Designing a Minibinder for a Streptomyces Anti-Sigma Factor Antagonist

The target is an anti-sigma factor antagonist from an unclassified Streptomyces, possibly one domain of it: MSRSTVDGVDVVSPRGEIDHDTGRLFRAALEATDGWGGGRMVVDLSEVTFMDSTGVNVLVTAHHAALAGGGRLRLAVPRGPVLRVLELVGLDGVIAICPTVEEALAD

The starting design is an 87-residue minibinder: SMSVLGKLEYAENGFDYEGIGFPRMFANAVKKRYEKAKREGEAEEFKKLLKKFMKGIKENDPELYEEVLEEFKKVGLDPDLLNFVIN

Computed backbone of the complex, before any changes:
Amino acid sequence: MSRSTVDGVDVVSPRGEIDHDTGRLFRAALEATDGWGGGRMVVDLSEVTFMDSTGVNVLVTAHHAALAGGGRLRLAVPRGPVLRVLELVGLDGVIAICPTVEEALAD
Amino acid sequence: SMSVLGKLEYAENGFDYEGIGFPRMFANAVKKRYEKAKREGEAEEFKKLLKKFMKGIKENDPELYEEVLEEFKKVGLDPDLLNFVIN
């Protein structure tokens, strides 16, 4: 799990599996950014190998929190297994999914 | 946790994409994608993914699980799929 800020955009980069065991760490990482409170945030999913309902719940909550504060959340580079989960739950129609981190960072 | 407050805010705005609660959004997506999966010969893989995902909800947020099941019934989800997920 890493976090950085690029041109005023918070970037959170989880790795490996996001599930019941790791979900609190993932949520804490997102909550620690200005993007949670209404800034701009990117979650880089390129190193995530698995995501279950716990990860989805964290993303839904983060998306709502960002919107409530006047900000936004974007997802970058979900792998096949994660993309299939995002599509299963319909998040691909709610949260912007970008093919590159550079595109997700664009204003 | 996010469960109750997040669901209430989504339900309150129910008229637009960002106002749809997670259980309703999820139910709509499952219905549409399962019909596509059946046409493409991928129904078995879809059912397994959905069941695994629902098991995670049930274990971690039983109230959300029941709300999702209720929305599955409301959108008229295929009974065979619903029974597979529950059992």

All structures and binding effects here are computed, not measured, and may be mistaken.

The binder meets the target mainly through two helices. From helix 1, F22 and F26 cover the target's V89, and R33 reaches its E87 and D92. From helix 2, F46, L49 and L50 gather around the target's L88, F53 lies on a patch that includes its V56, V85 and V89, and N60 hydrogen-bonds to its H20. Each trial changes the best design so far, called the parent.

1. What does L49->E/I57->V/N60->G, all in helix 2, do to the starting design? Predicted affinity falls. E49 forms a salt bridge with the target's R84 but gives up leucine's contact with L88. V57 rests against the target's S53, while G60, having no side chain, loses the hydrogen bond to its H20. The binder shifts, and the new charge pair apparently cannot repay the losses.

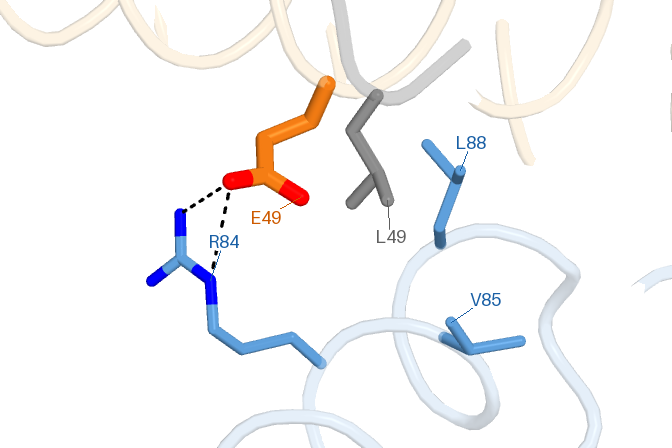
L49->E is shown near the target's R84, V85 and L88, with the old side chain gray, the new one orange and target residues blue. Each close-up shows one of several predicted models, with close polar atoms joined by dashes; some don't hold up in repeat predictions, and the text doesn't count them.

2. How does M25->V/R33->N fare in helix 1? It is predicted to boost binding and becomes the parent. V25 drops methionine's faint contacts, and N33 trades arginine's bonds to the target's E87 and D92 for contact with L88. As the binder resettles, its L49, L50 and F53 leave the target's L88, A29 arrives there, and E42 and F46 engage the target's R84. The benefit may lie in this new seating.

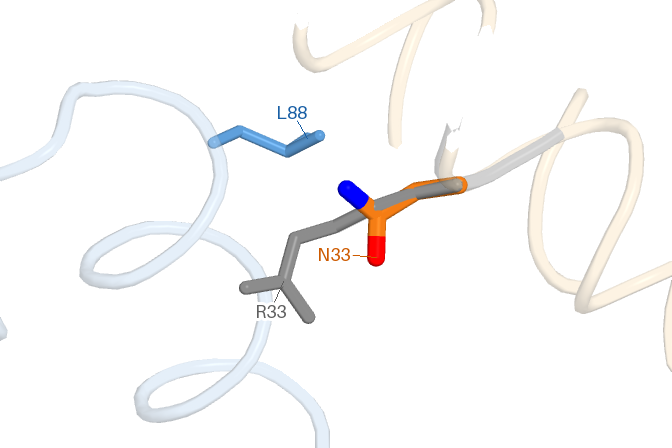
R33->N appears beside the target's L88, with the old binder overlaid on the new pose.

3. What follows from K52->E/D80->E/N87->Q? The variant is predicted to bind far worse. Binder positions 80, in helix 4, and 87, at the chain's end, have no lasting target contact before or after. K52 in helix 2, however, paired with the target's E17 and lay against its F50. E52 does neither, and the binder moves. Placing an acid opposite an acid is the likeliest cause.

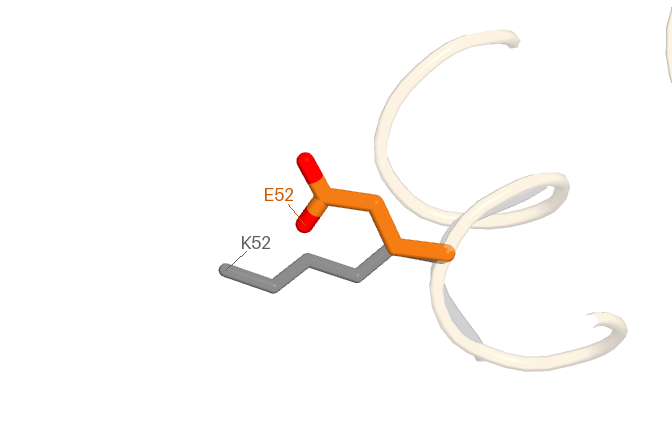
K52->E is shown with the old binder overlaid on the new pose and no target residue near enough to draw.

4. What about F53->Q/G56->E in helix 2? The pair is predicted to be very harmful, and no reliable complex emerges. The parent's F53 touches the target's D52, S53, V56, V85 and V89, a partly greasy surface that polar glutamine would cover poorly. G56 lies close to the target's D52 and S53, where glutamate could add crowding and repulsion.

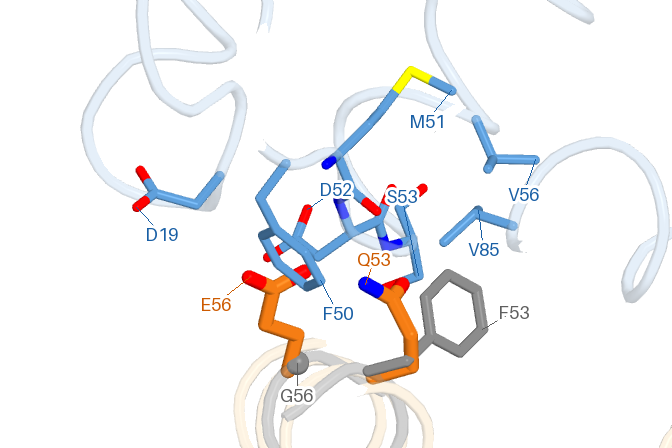
F53->Q/G56->E is overlaid on the parent's pose near the target's D52, S53, V56 and V85.

5. Where does L8->I/F53->A/N60->Q rank? Far lower, with no dependable placement on the target. In the parent, loop residue L8 touches the target's V60, and N60 hydrogen-bonds to its H20 and T54. Both receive similar side chains, whereas A53 removes an entire ring. That points toward position 53, suggesting that it needs bulk as well as nonpolar character.

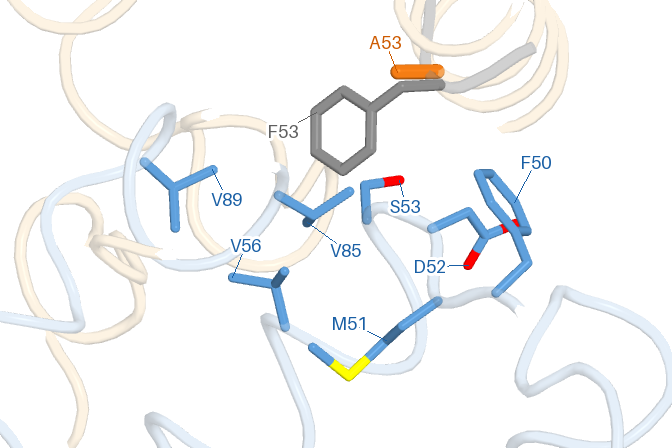
F53->A is overlaid on the parent's pose near the target's S53, V56, V85 and V89.

6. What happens with A29->V/E42->Q/F46->Q? Predicted affinity falls sharply, and the binding arrangement becomes uncertain. A29 in helix 1 sat against the target's L88, while in helix 2, E42 paired with its R84 and F46 covered R84 and L88. The glutamines remove a charge and an aromatic face together, plausibly undoing the hold on this target helix. Valine's share is unknown.

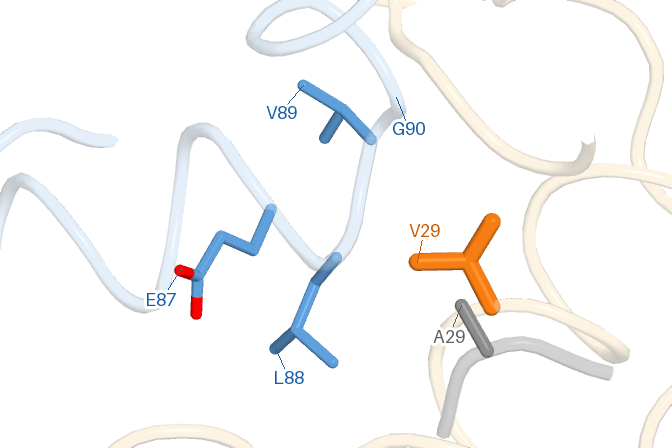
A29->V is overlaid on the parent's pose beside the target's E87, L88, V89 and G90.

7. How does helix 2 take F46->Y/L49->V/I57->L? The set is predicted to diminish binding. Y46 keeps the target's L88 but loses R84. L49 reached the target's F50, P81, R84 and V85, whereas the shorter valine only grazes R84 and L88. The binder shifts and finds new contacts, including a backbone hydrogen bond from L57 to the target's S53, but these seem not to offset the thinner packing.

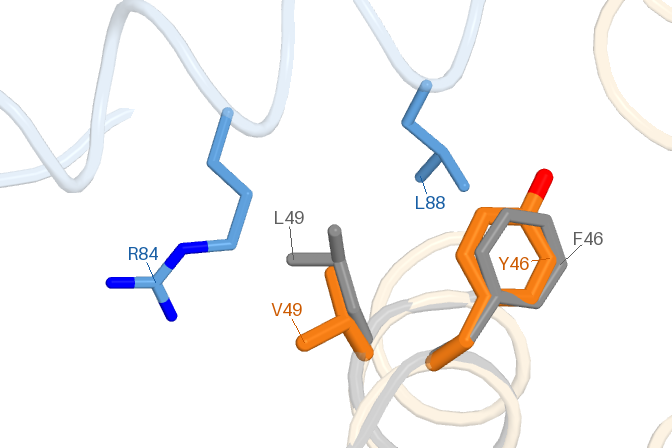
L49->V and F46->Y appear near the target's R84 and L88, with the old binder overlaid on the new pose.

8. What is the effect of A11->L/E42->P? It is predicted to be strongly harmful, leaving no trustworthy complex. Loop residue A11 only brushed the target's V94, and leucine may not fit there. Proline at binder position 42 removes the charge that paired with the target's R84 and may also distort helix 2, since it cannot donate a backbone hydrogen bond.

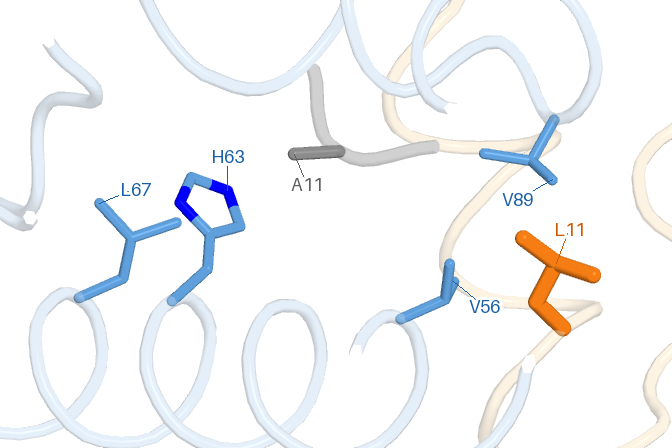
A11->L is overlaid on the parent's pose near the target's V56, H63, L67 and V89.

9. How does N33->F/K52->R compare with the parent? It ranks higher and is carried forward. F33 in helix 1 keeps contact with the target's L88 and extends to E87. R52 preserves lysine's salt bridge to the target's E17 and its contact with F50. Both side chains offer broad, flat groups that may fit more snugly, but the gain cannot be assigned to either alone.

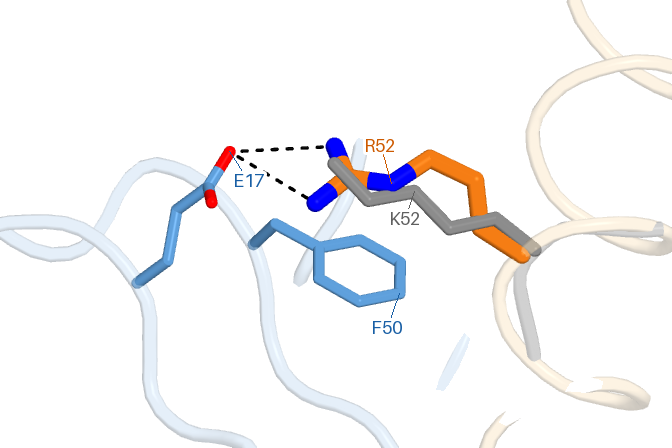
K52->R is shown with the target's E17 and F50.

10. What comes of F22->L/I57->H? The design is predicted to bind much worse. In helix 1, the smaller L22 no longer reaches the target's V89. In helix 2, H57 touches the target's S53 but lacks the backbone hydrogen bond that I57 made. The binder moves, pulling its L8 off the target's V60 and its A29 off L88, so local losses appear to spread.

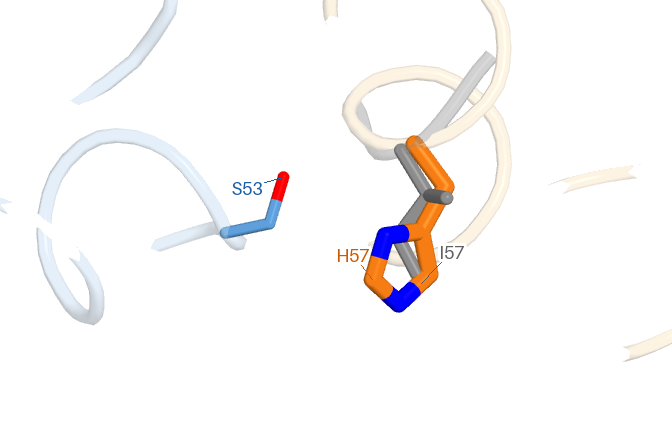
I57->H is shown beside the target's S53.

11. And A29->R/F33->N/E59->K? Predicted affinity rises, making this the parent. R29 keeps alanine's contact with the target's L88, touches G90, hydrogen-bonds to the E87 backbone and pairs with D92. It thus restores, from one helical turn away, the bonds the starting R33 made, which plausibly helps. N33 still touches the target's L88, and K59 in helix 2 settles against its H20. The binder's N60 loses its bond to H20, while its Y10 gains one to the target's V89 backbone.

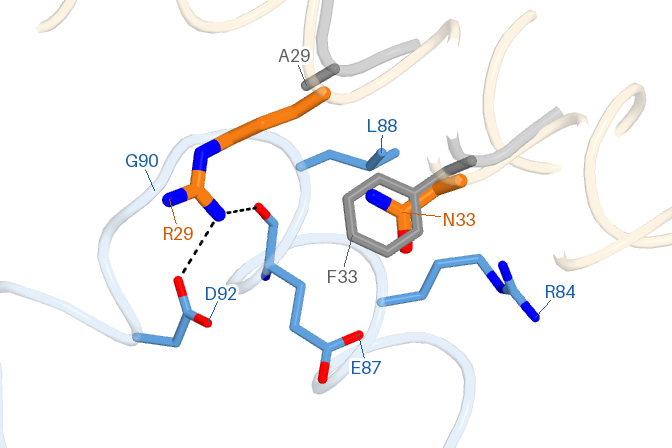
A29->R and F33->N are shown with the target's R84, E87, L88, G90 and D92.

12. What does N33->D/R52->K do? It is predicted to be harmful. D33 still touches the target's L88 but brings a negative charge close to its E87, a likely source of repulsion. K52 retains arginine's partners, the target's E17 and F50. Elsewhere, the binder's V4 gains contact with the target's N57, but R29 loses the target's G90 and I57 its backbone bond to S53.

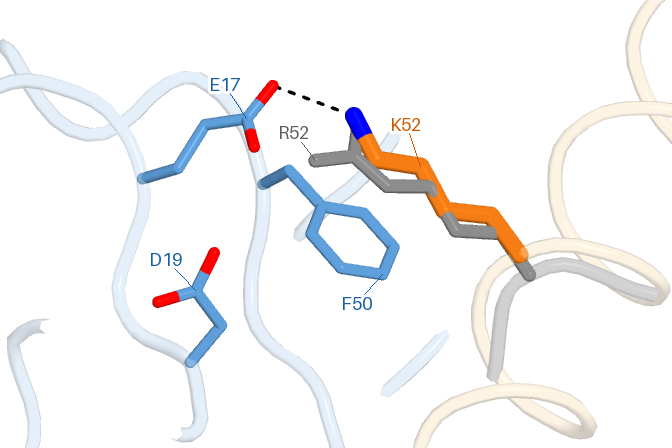
R52->K is shown near the target's E17, D19 and F50.

13. Where does F15->D/F46->W/F53->S leave the design? It ranks far lower, and the complex cannot be modelled with confidence. Loop residue F15 had only slight contact with the target's V94. Tryptophan may be too large where F46 met the target's R84 and L88. Serine, like glutamine and alanine earlier, strips the ring from binder position 53, the common thread in these results.

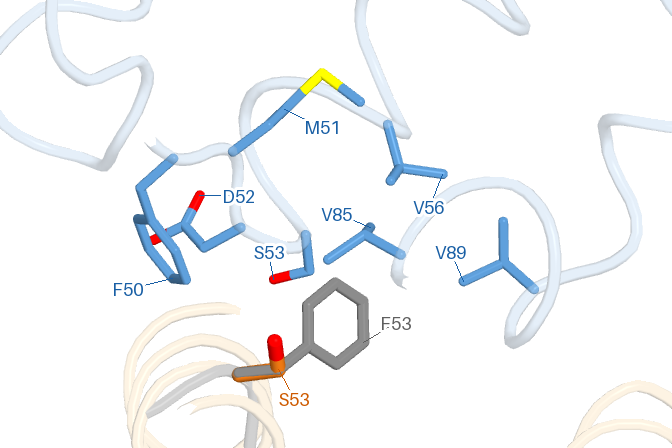
F53->S is overlaid on the parent's pose near the target's S53, V56, V85 and V89.

14. What about F26->Y/R29->A in helix 1? The pair is predicted to diminish binding greatly, with no reliable docking. Alanine cannot make arginine's bonds to the target's E87 and D92. Earlier parents docked with A29, though, so suspicion also falls on Y26, whose hydroxyl may be unwelcome where phenylalanine met the target's nonpolar L88 and V89.

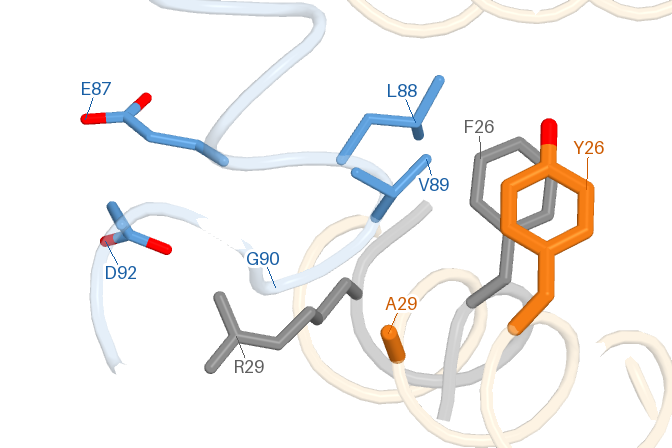
R29->A and F26->Y are shown near the target's E87, L88, V89, G90 and D92.

15. How does R29->K/N33->T fare? It is predicted to bind worse. K29 keeps the positive charge but touches only the target's L88, losing E87, G90 and D92. T33 meets the target's R84 and L88. The binder shifts, and its L5 and Y10 lose their hydrogen bonds to the target. Arginine's reach and multiple hydrogen-bond donors seem to matter beyond its charge.

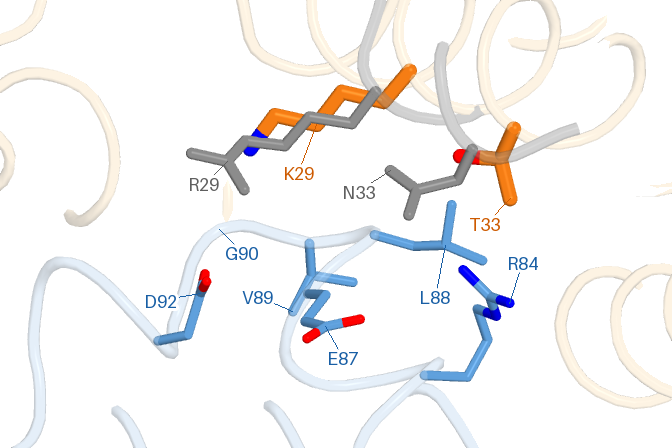
R29->K and N33->T are shown near the target's R84, E87, L88 and D92.

16. What results from L8->M/F22->L/R52->W? Predicted affinity drops steeply, and no convincing complex remains. Methionine replaces the loop leucine that touched the target's V60, and L22 repeats a change that accompanied loss of contact with its V89. Tryptophan at binder position 52 cannot form a salt bridge with the target's E17. Several supports are disturbed at once, so the blame cannot be divided.

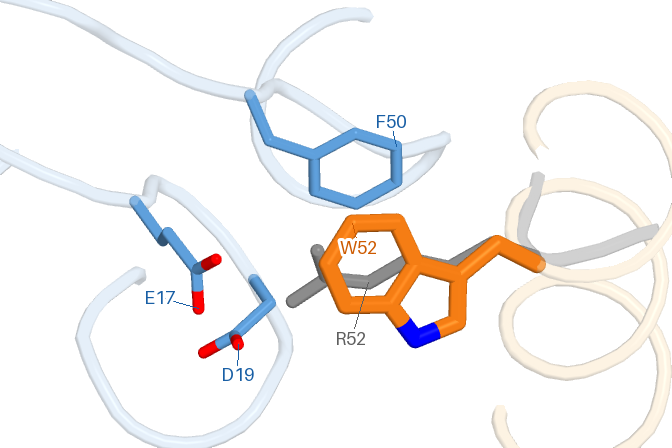
R52->W is overlaid on the parent's pose near the target's E17, D19 and F50.

17. What happens under R29->A/V30->A/R52->E? The combination is predicted to be very harmful. In helix 1, A29 touches only the target's V89, and A30 loses valine's faint contact with L88. E52 again makes no lasting target contact. The binder moves, gaining some contacts while its V4, L5 and L8 lose theirs with the target's N57 and V60. Losing both arginine salt bridges probably explains much of the decline.

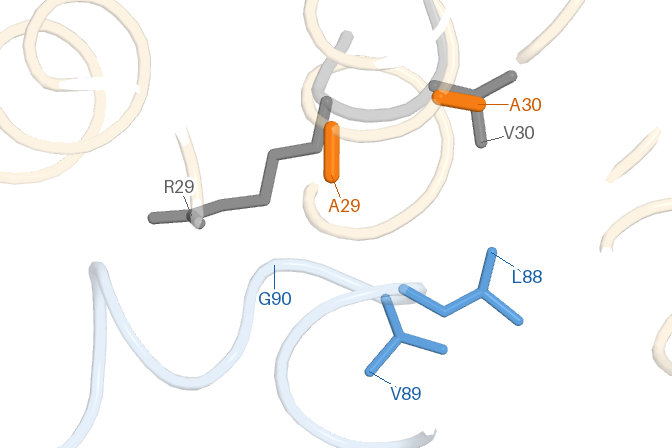
R29->A and V30->A appear near the target's L88, V89 and G90, with the old binder overlaid on the new pose.

18. How does N13->D/R52->K compare? It ranks lower. Loop residue N13 only grazed the target's G93, and D13 has no steady contact. K52 still meets the target's E17 and F50, yet the binder's V4, L5 and L8 lose contacts with the target's N57 and V60. The local contacts do not explain this. Both returns to lysine rank lower, hinting at a preference for arginine, though neither is tested alone.

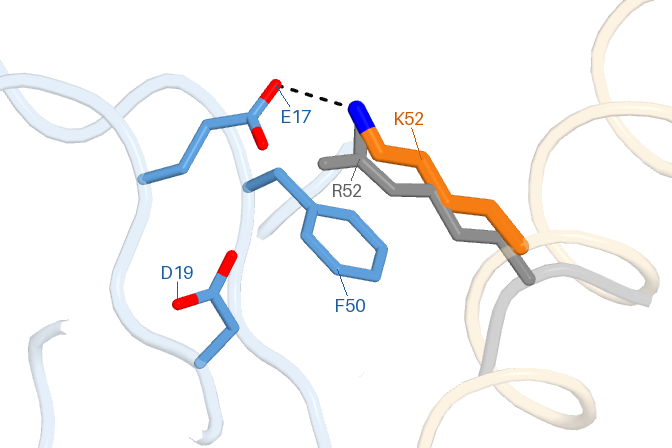
R52->K is shown with the target's E17, D19 and F50.

The best design is the one from trial 11: SMSVLGKLEYAENGFDYEGIGFPRVFANRVKKNYEKAKREGEAEEFKKLLKRFMKGIKKNDPELYEEVLEEFKKVGLDPDLLNFVIN

It carries M25->V/A29->R/R33->N/K52->R/E59->K, ranks far higher than the start and has a confidently predicted interface.

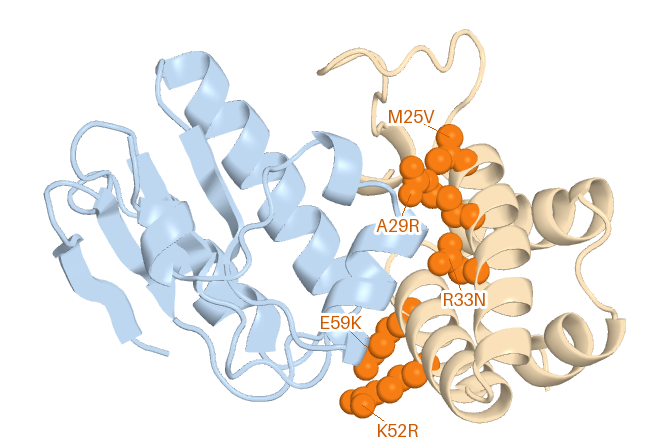
The whole final complex shows the target in pale blue, the binder in pale orange and side chains that differ from the start as orange spheres.

The predictions favor a nonpolar center over the target's V56, V85, L88 and V89. The binder supplies it with phenylalanines at 22, 26, 46 and 53 and leucine at 49. Every replacement of F53 accompanies the loss of a reliable complex, although all come with other changes.

Around that center, they favor complementary charges: binder R29 for the target's D92 and E87 backbone, R52 for its E17, and E42 for its R84. Position 33 accommodates neutral asparagine or phenylalanine against the target's L88. At the edges, the best design keeps V4 and L8 on the target's V60, Y10 bonded to its V89 backbone, K59 against its H20, and N60 bonded to its S53 and T54.

The predictions argue against shrinking the central side chains or making them polar, placing acids at binder positions 33 or 52, putting proline at 42, and assuming that lysine can stand in for arginine.